The target is CpcD from Cyanobacteriota.

Target sequence: MVQSPEGENRSSRFRLPAYQPDRLCHILLGDYSGVVRAINRMEVLGYCDRTAWIDPVATGRNGEYISVMSRRLGKPTS

Starting nanobody, numbered sequentially along the chain: ELQLVESGGGLVQAGGSLTVSCAASGRNFSDYSVGWSRQAPGKERELVAVIFPEEFIFYADTVKGRFTISRDNAKNTLYLQMNSLKPEDTAMYYCAAYGRYGSRTAYWGQGTQVTVSG

None of these binders has been made or assayed; all structures and outcomes are computed predictions.

## Step 1: S33H, F52Y, F58R, Y98F

Combining S33H in CDR1, F52Y and F58R in CDR2, and Y98F in CDR3 gives a large predicted loss. The original side chains cover a mostly hydrophobic target surface, including Ile54, Val57, Ile66 and Phe14. Polar groups and a charge probably suit it poorly, but the variant cannot be placed reliably. The starting design remains the template.

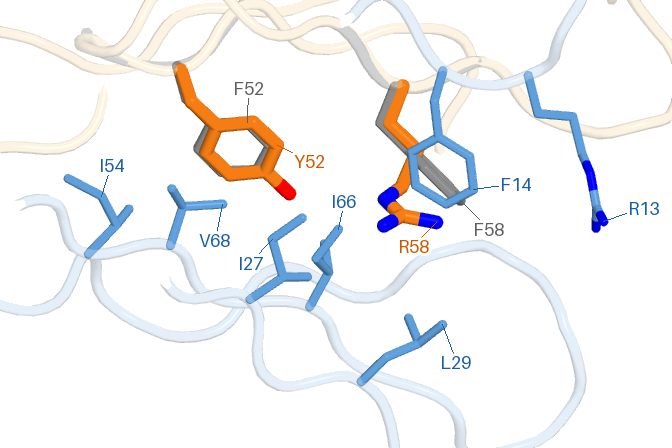
F58R and F52Y overlaid on the earlier pose, with old side chains gray, new ones orange, and target residues including Phe14, Ile54 and Ile66 blue. Only one of the repeated predictions is pictured each time, with dashes for its possible hydrogen bonds; some don't hold up in repeat predictions, and the text doesn't count them.

## Step 2: Y101I

Predicted affinity is lower with Y101I in CDR3. Isoleucine keeps the backbone hydrogen bond to target Trp53 and touches Asp55, but loses tyrosine's reach to the helix residues Val36 and Ile39. Binder Gly102 also loses its hydrogen bond to target Asp55. Either loss could matter, and tyrosine stays.

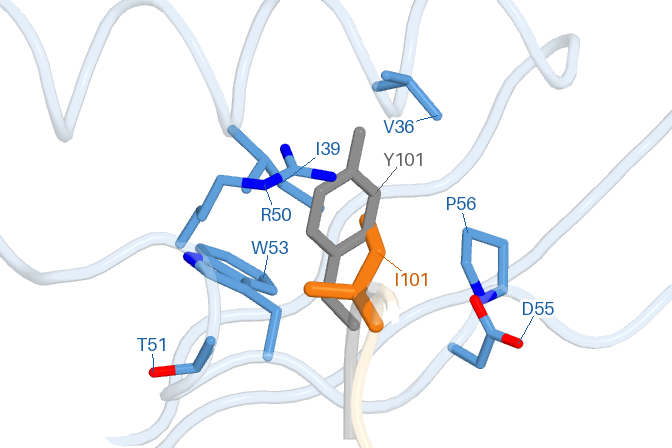
Y101I beside target Val36, Ile39, Arg50 and Trp53.

## Step 3: F56H, F58Y, G102A, R104L

F56H and F58Y in CDR2, with G102A and R104L in CDR3, cause a large predicted loss. The CDR2 mutations add polarity against target Phe14, Ile27 and Ile66, while leucine cannot replace binder Arg104's salt bridge to target Asp55. Without a dependable pose, these remain possible causes only. The template is unchanged.

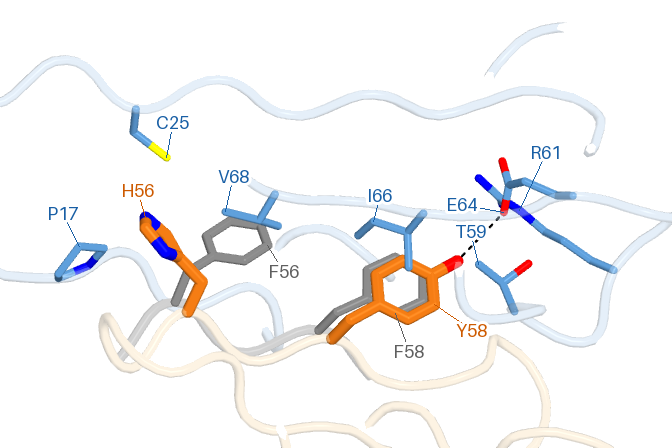
F56H and F58Y near target Pro17, Thr59, Ile66 and Val68.

## Step 4: F56L, F58L, S103R

F56L and F58L in CDR2, with S103R in CDR3, bring a predicted gain. Binder Leu56 still meets target Leu16, Pro17 and Ile27, and binder Leu58 lies against target Arg13, Phe14 and Thr59. Binder position 103 makes no lasting contact either way.

Smaller hydrophobic side chains may let CDR2 settle differently, since its Glu54 now reaches target Val68 and Met69. No mutation can be credited separately, and all three enter the template.

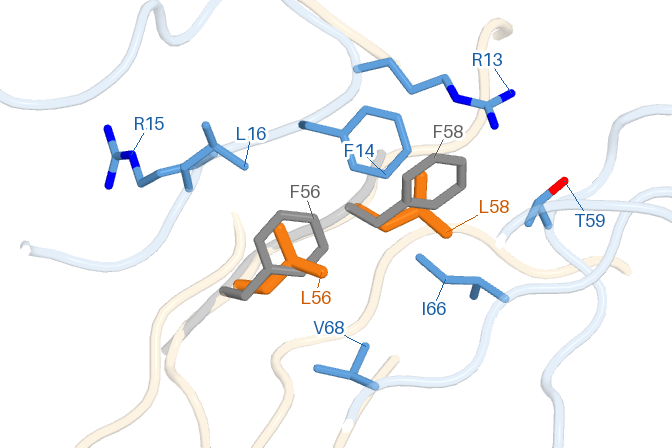
F56L and F58L with target Arg13, Phe14, Leu16 and Thr59.

## Step 5: R100S

With R100S in CDR3, predicted affinity is higher. The template's arginine only grazes the target from Thr51 to Asp55, whereas serine rests against Thr51 and hydrogen-bonds to its backbone. A short polar side chain plausibly fits here at less cost than a long, flexible one. Binder Glu54 also gains a hydrogen bond to target Ser70. Serine is carried forward.

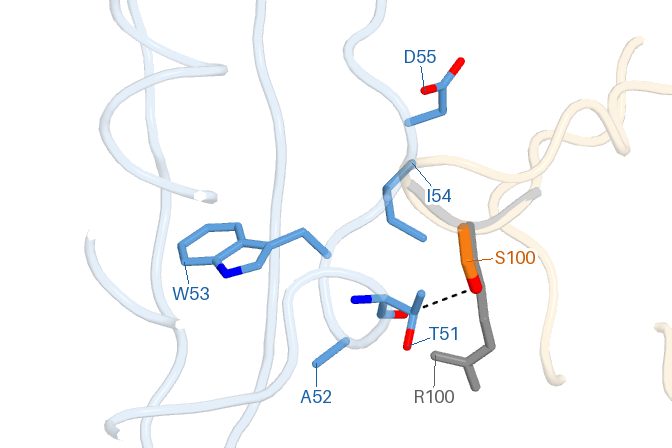
R100S alongside target Thr51 through Asp55.

## Step 6: Y98W

Y98W in CDR3 produces a large predicted loss. Tyrosine sits against target Val57, but tryptophan merely brushes Thr51, and the binder adopts a different pose. The larger ring probably does not fit the original arrangement, so the template keeps Tyr98.

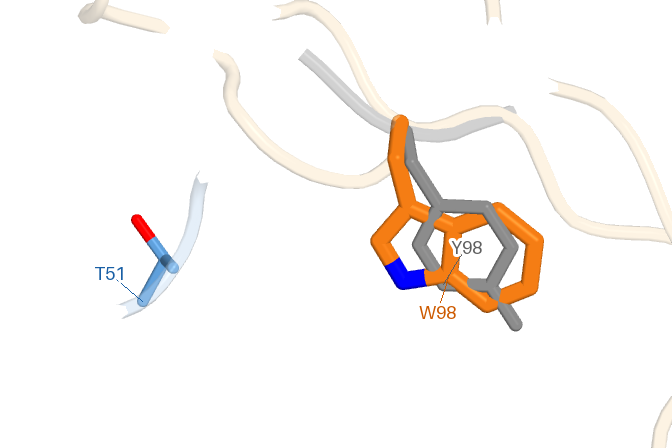
Y98W near target Thr51, with the old binder overlaid on the new pose.

## Step 7: L56K, Y98F, S100R

Predicted affinity is much lower with L56K in CDR2 plus Y98F and S100R in CDR3. No convincing complex emerges. Lysine would bring charge to target Leu16, Ile27 and Val68, phenylalanine drops the hydroxyl from the ring that meets Val57, and arginine reverses step 5. Any of these might contribute, and none is kept.

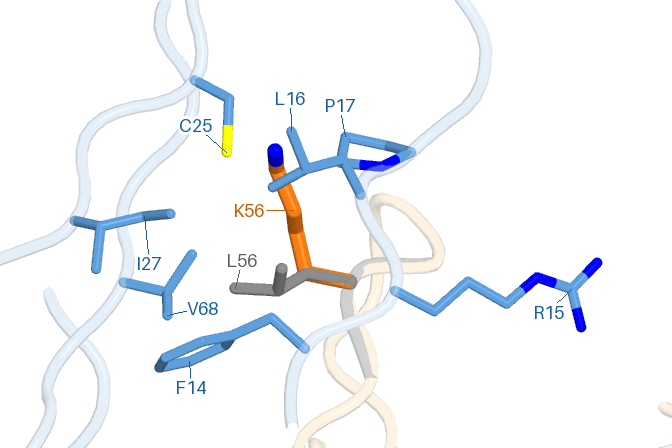
L56K overlaid on the earlier pose among target Leu16, Pro17, Ile27 and Val68.

## Step 8: F52Y, L58N, Y101R

A large predicted loss follows F52Y and L58N in CDR2 with Y101R in CDR3. Each adds polarity where the template touches hydrophobic target residues: Ile66 for the CDR2 pair, Val36 and Ile39 for the CDR3 tyrosine. That mismatch is a plausible cause, though the variant's pose is uncertain. The template stands.

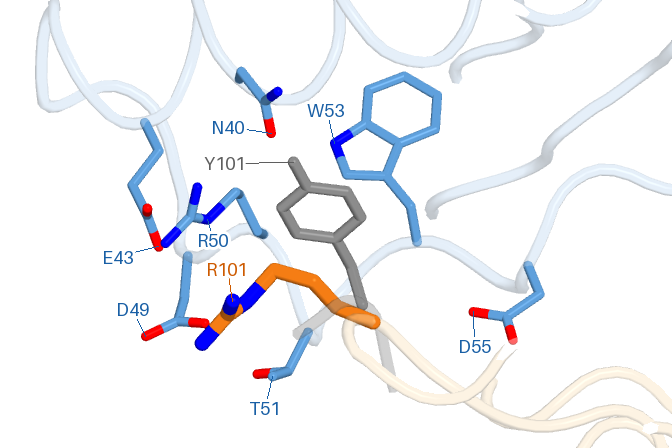
Y101R near target Asn40, Glu43, Arg50 and Trp53.

## Step 9: E55G, S100R, Y101I, T105R

E55G in CDR2 with S100R, Y101I and T105R in CDR3 lowers predicted affinity. Binder Arg100 hydrogen-bonds to the backbone of target Ala52 instead of Thr51. Binder Ile101 reaches target Ile39 but gives up Val36 and tyrosine's hydrogen bond to Asn40. Binder positions 55 and 105 have little or no contact throughout.

Binder Glu54 also loses its hydrogen bonds to target Ser70, so lost polar interactions may outweigh the new packing. The set is dropped.

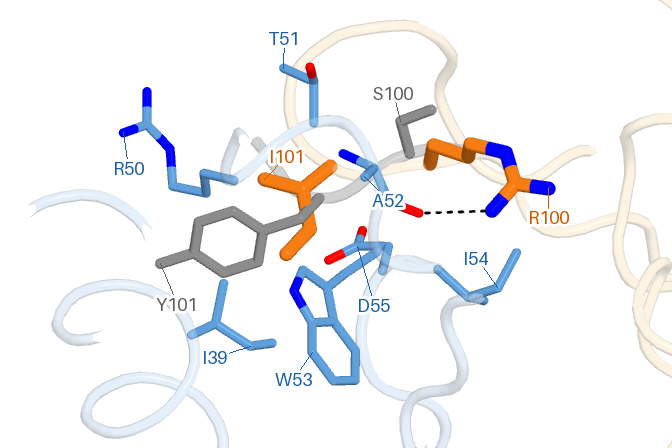
Y101I and S100R with target Ile39, Thr51, Ala52 and Trp53.

## Step 10: L56M, I57V, S100D, Y101F

Together, L56M and I57V in CDR2 and S100D and Y101F in CDR3 yield a large predicted loss. Phenylalanine cannot keep the hydrogen bond to target Asn40, and aspartate might be repelled by target Asp55. The CDR2 mutations look conservative, but with no trustworthy pose they cannot be cleared. Nothing carries forward.

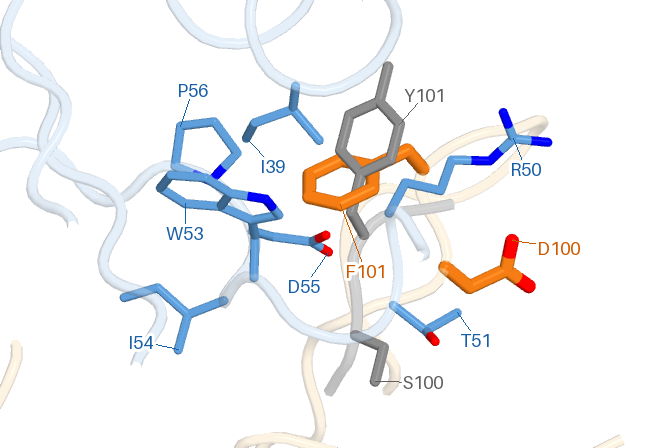
Y101F and S100D beside target Ile39, Thr51, Trp53 and Asp55.

## Step 11: Y101I

On the current template, Y101I alone makes predicted affinity much lower. The CDR3 tyrosine touches target Val36, Ile39, Arg50, Trp53 and Pro56 and hydrogen-bonds to Asn40, while isoleucine holds no stable contact. Binder Leu58 also loses target Ile66. The penalty exceeds that of step 2, suggesting that it depends on the rest of the binder. Tyrosine stays.

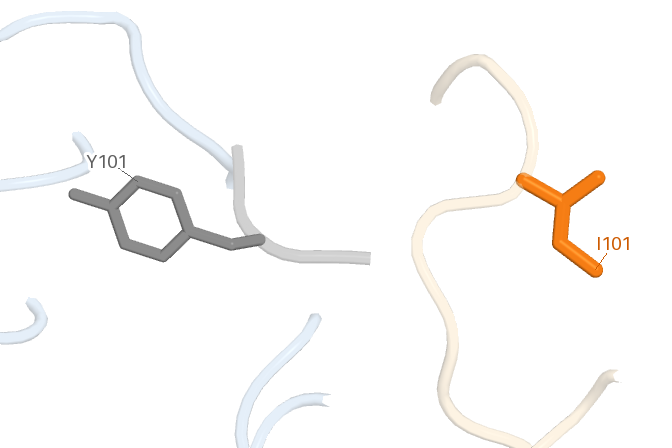
Y101I with the old binder overlaid on the new pose and no target residue close enough to draw.

## Step 12: L58F, Y98W, Y101V

L58F in CDR2 with Y98W and Y101V in CDR3 results in a large predicted loss. The binding mode is unresolved, but Y98W was damaging alone and could be enough. Valine would also offer less surface than tyrosine to target Val36 and Ile39. The template is retained.

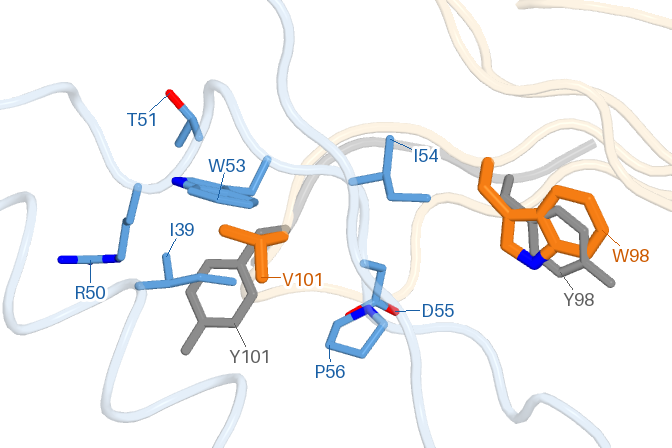
Y101V and Y98W near target Ile39, Arg50, Trp53 and Pro56.

## Step 13: Y59W

Predicted affinity falls sharply with Y59W in CDR2. Tryptophan keeps the backbone hydrogen bond to target Arg13 and adds contact with Arg15, so its own contacts do not explain the result. The cost may be indirect: binder Glu54 trades its hydrogen bonds to target Ser70 for a salt bridge with Arg23, and binder Leu58 leaves target Ile66. The template keeps Tyr59.

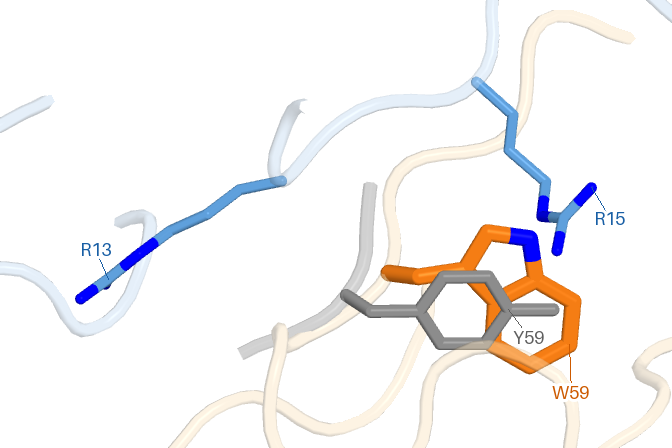
Y59W with target Arg13 and Arg15.

## Step 14: L58Q, Y98M, Y101L

L58Q in CDR2 with Y98M and Y101L in CDR3 leads to a large predicted loss. Glutamine would put an amide against target Phe14 and Ile66, and the aromatic rings facing target Val57 and Ile39 both disappear. Poorer packing seems likely, although no reliable structure confirms it. The mutations are discarded.

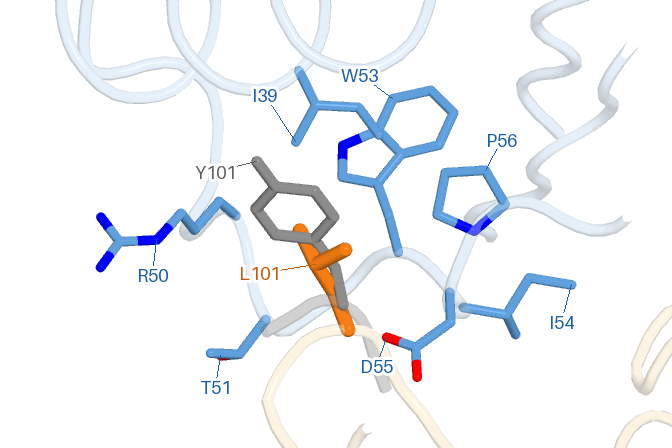
Y101L beside target Ile39, Arg50, Trp53 and Pro56.

## Step 15: S33A, E54V, E55G, Y101I

S33A in CDR1, E54V and E55G in CDR2, and Y101I in CDR3 give a predicted gain. Binder Ala33 keeps serine's contact with target Ile54, now joined by binder Pro53. Binder Val54 gives up glutamate's hydrogen bonds to target Ser70 and nestles against Pro17, Cys25 and Ser70, while binder Gly55 stays peripheral. Binder Ile101 loses target Val36 and Asn40 but keeps Ile39 and the backbone bond to Trp53.

Y101I loses alone, and also alongside E55G in step 9. Nonpolar packing at binder positions 33 and 54 may therefore compensate, though neither is tested separately. All four mutations enter the template.

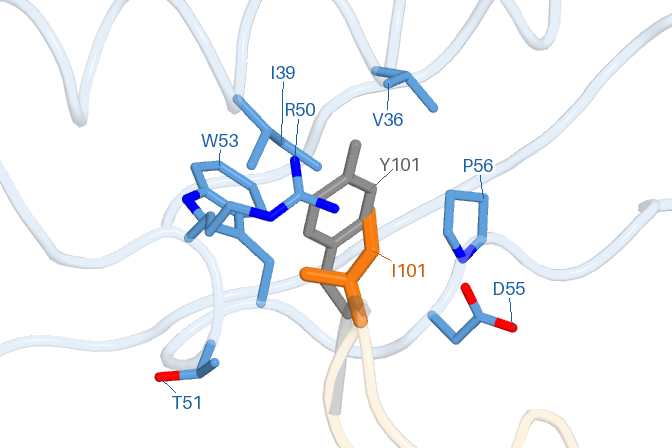
Y101I among target Val36, Ile39, Arg50 and Trp53.

## Step 16: L58F, S100R, I101P

Predicted affinity is lower with L58F in CDR2 plus S100R and I101P in CDR3. Phenylalanine touches the same target residues as leucine, and arginine again exchanges target Thr51 for Ala52. Proline, which has no backbone NH, loses the hydrogen bond to target Trp53 along with contact to Ile39 and Arg50. The CDR3 mutations are thus the likelier causes. The template stays.

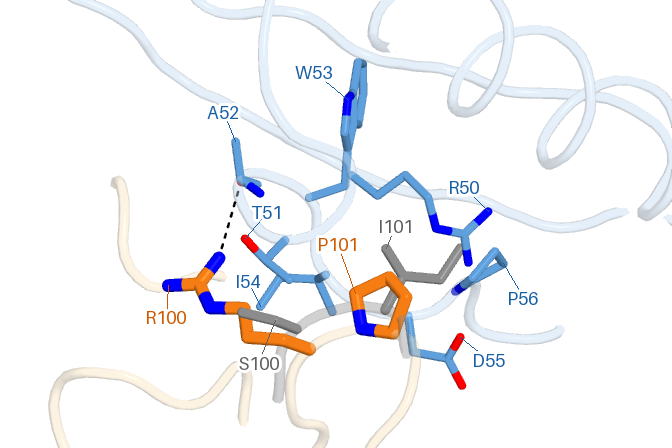
I101P and S100R alongside target Arg50 through Pro56.

## What the predictions favor

The best design comes from step 15. It carries S33A, E54V, E55G, F56L, F58L, R100S, Y101I and S103R, with a confidently modelled interface and much higher predicted affinity than the start.

Final sequence: ELQLVESGGGLVQAGGSLTVSCAASGRNFSDYAVGWSRQAPGKERELVAVIFPVGLILYADTVKGRFTISRDNAKNTLYLQMNSLKPEDTAMYYCAAYGSIGRRTAYWGQGTQVTVSG

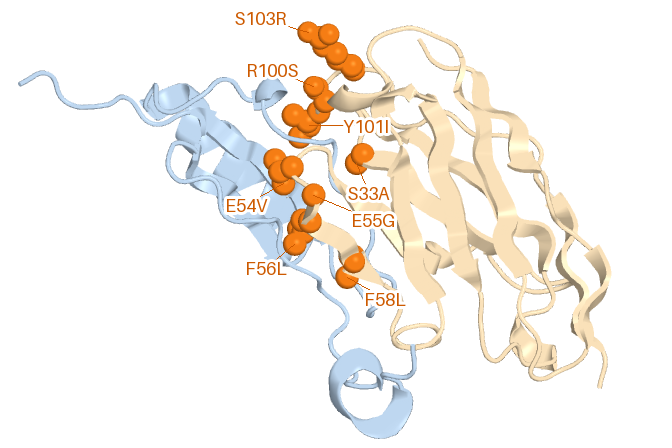
The final complex, with the target pale blue, the binder pale orange and mutated side chains as orange spheres.

The predictions favor a hydrophobic CDR2 face. Binder Phe52 covers target Ile54, Ile66 and Val68, while leucines at binder positions 56 and 58 meet target Leu16, Ile27 and Phe14. Small nonpolar residues at binder positions 33 and 54 extend this face, although they, like the leucines, are supported only in combination.

Backbone hydrogen bonds hold both loops, pairing binder Ile57 and Tyr59 with target Arg15 and Arg13, and binder Gly99 and Ile101 with target Asp55 and Trp53. In CDR3, the models prefer tyrosine at 98, a short polar serine at 100, and a sizeable hydrophobic side chain at 101. Tyrosine beats isoleucine there in direct comparisons, so isoleucine seems to need supporting mutations.

The predictions argue against tryptophan at binder positions 59 and 98 and arginine at 100. Less directly, they also disfavor proline at 101 and polar or charged side chains at 52, 56 and 58.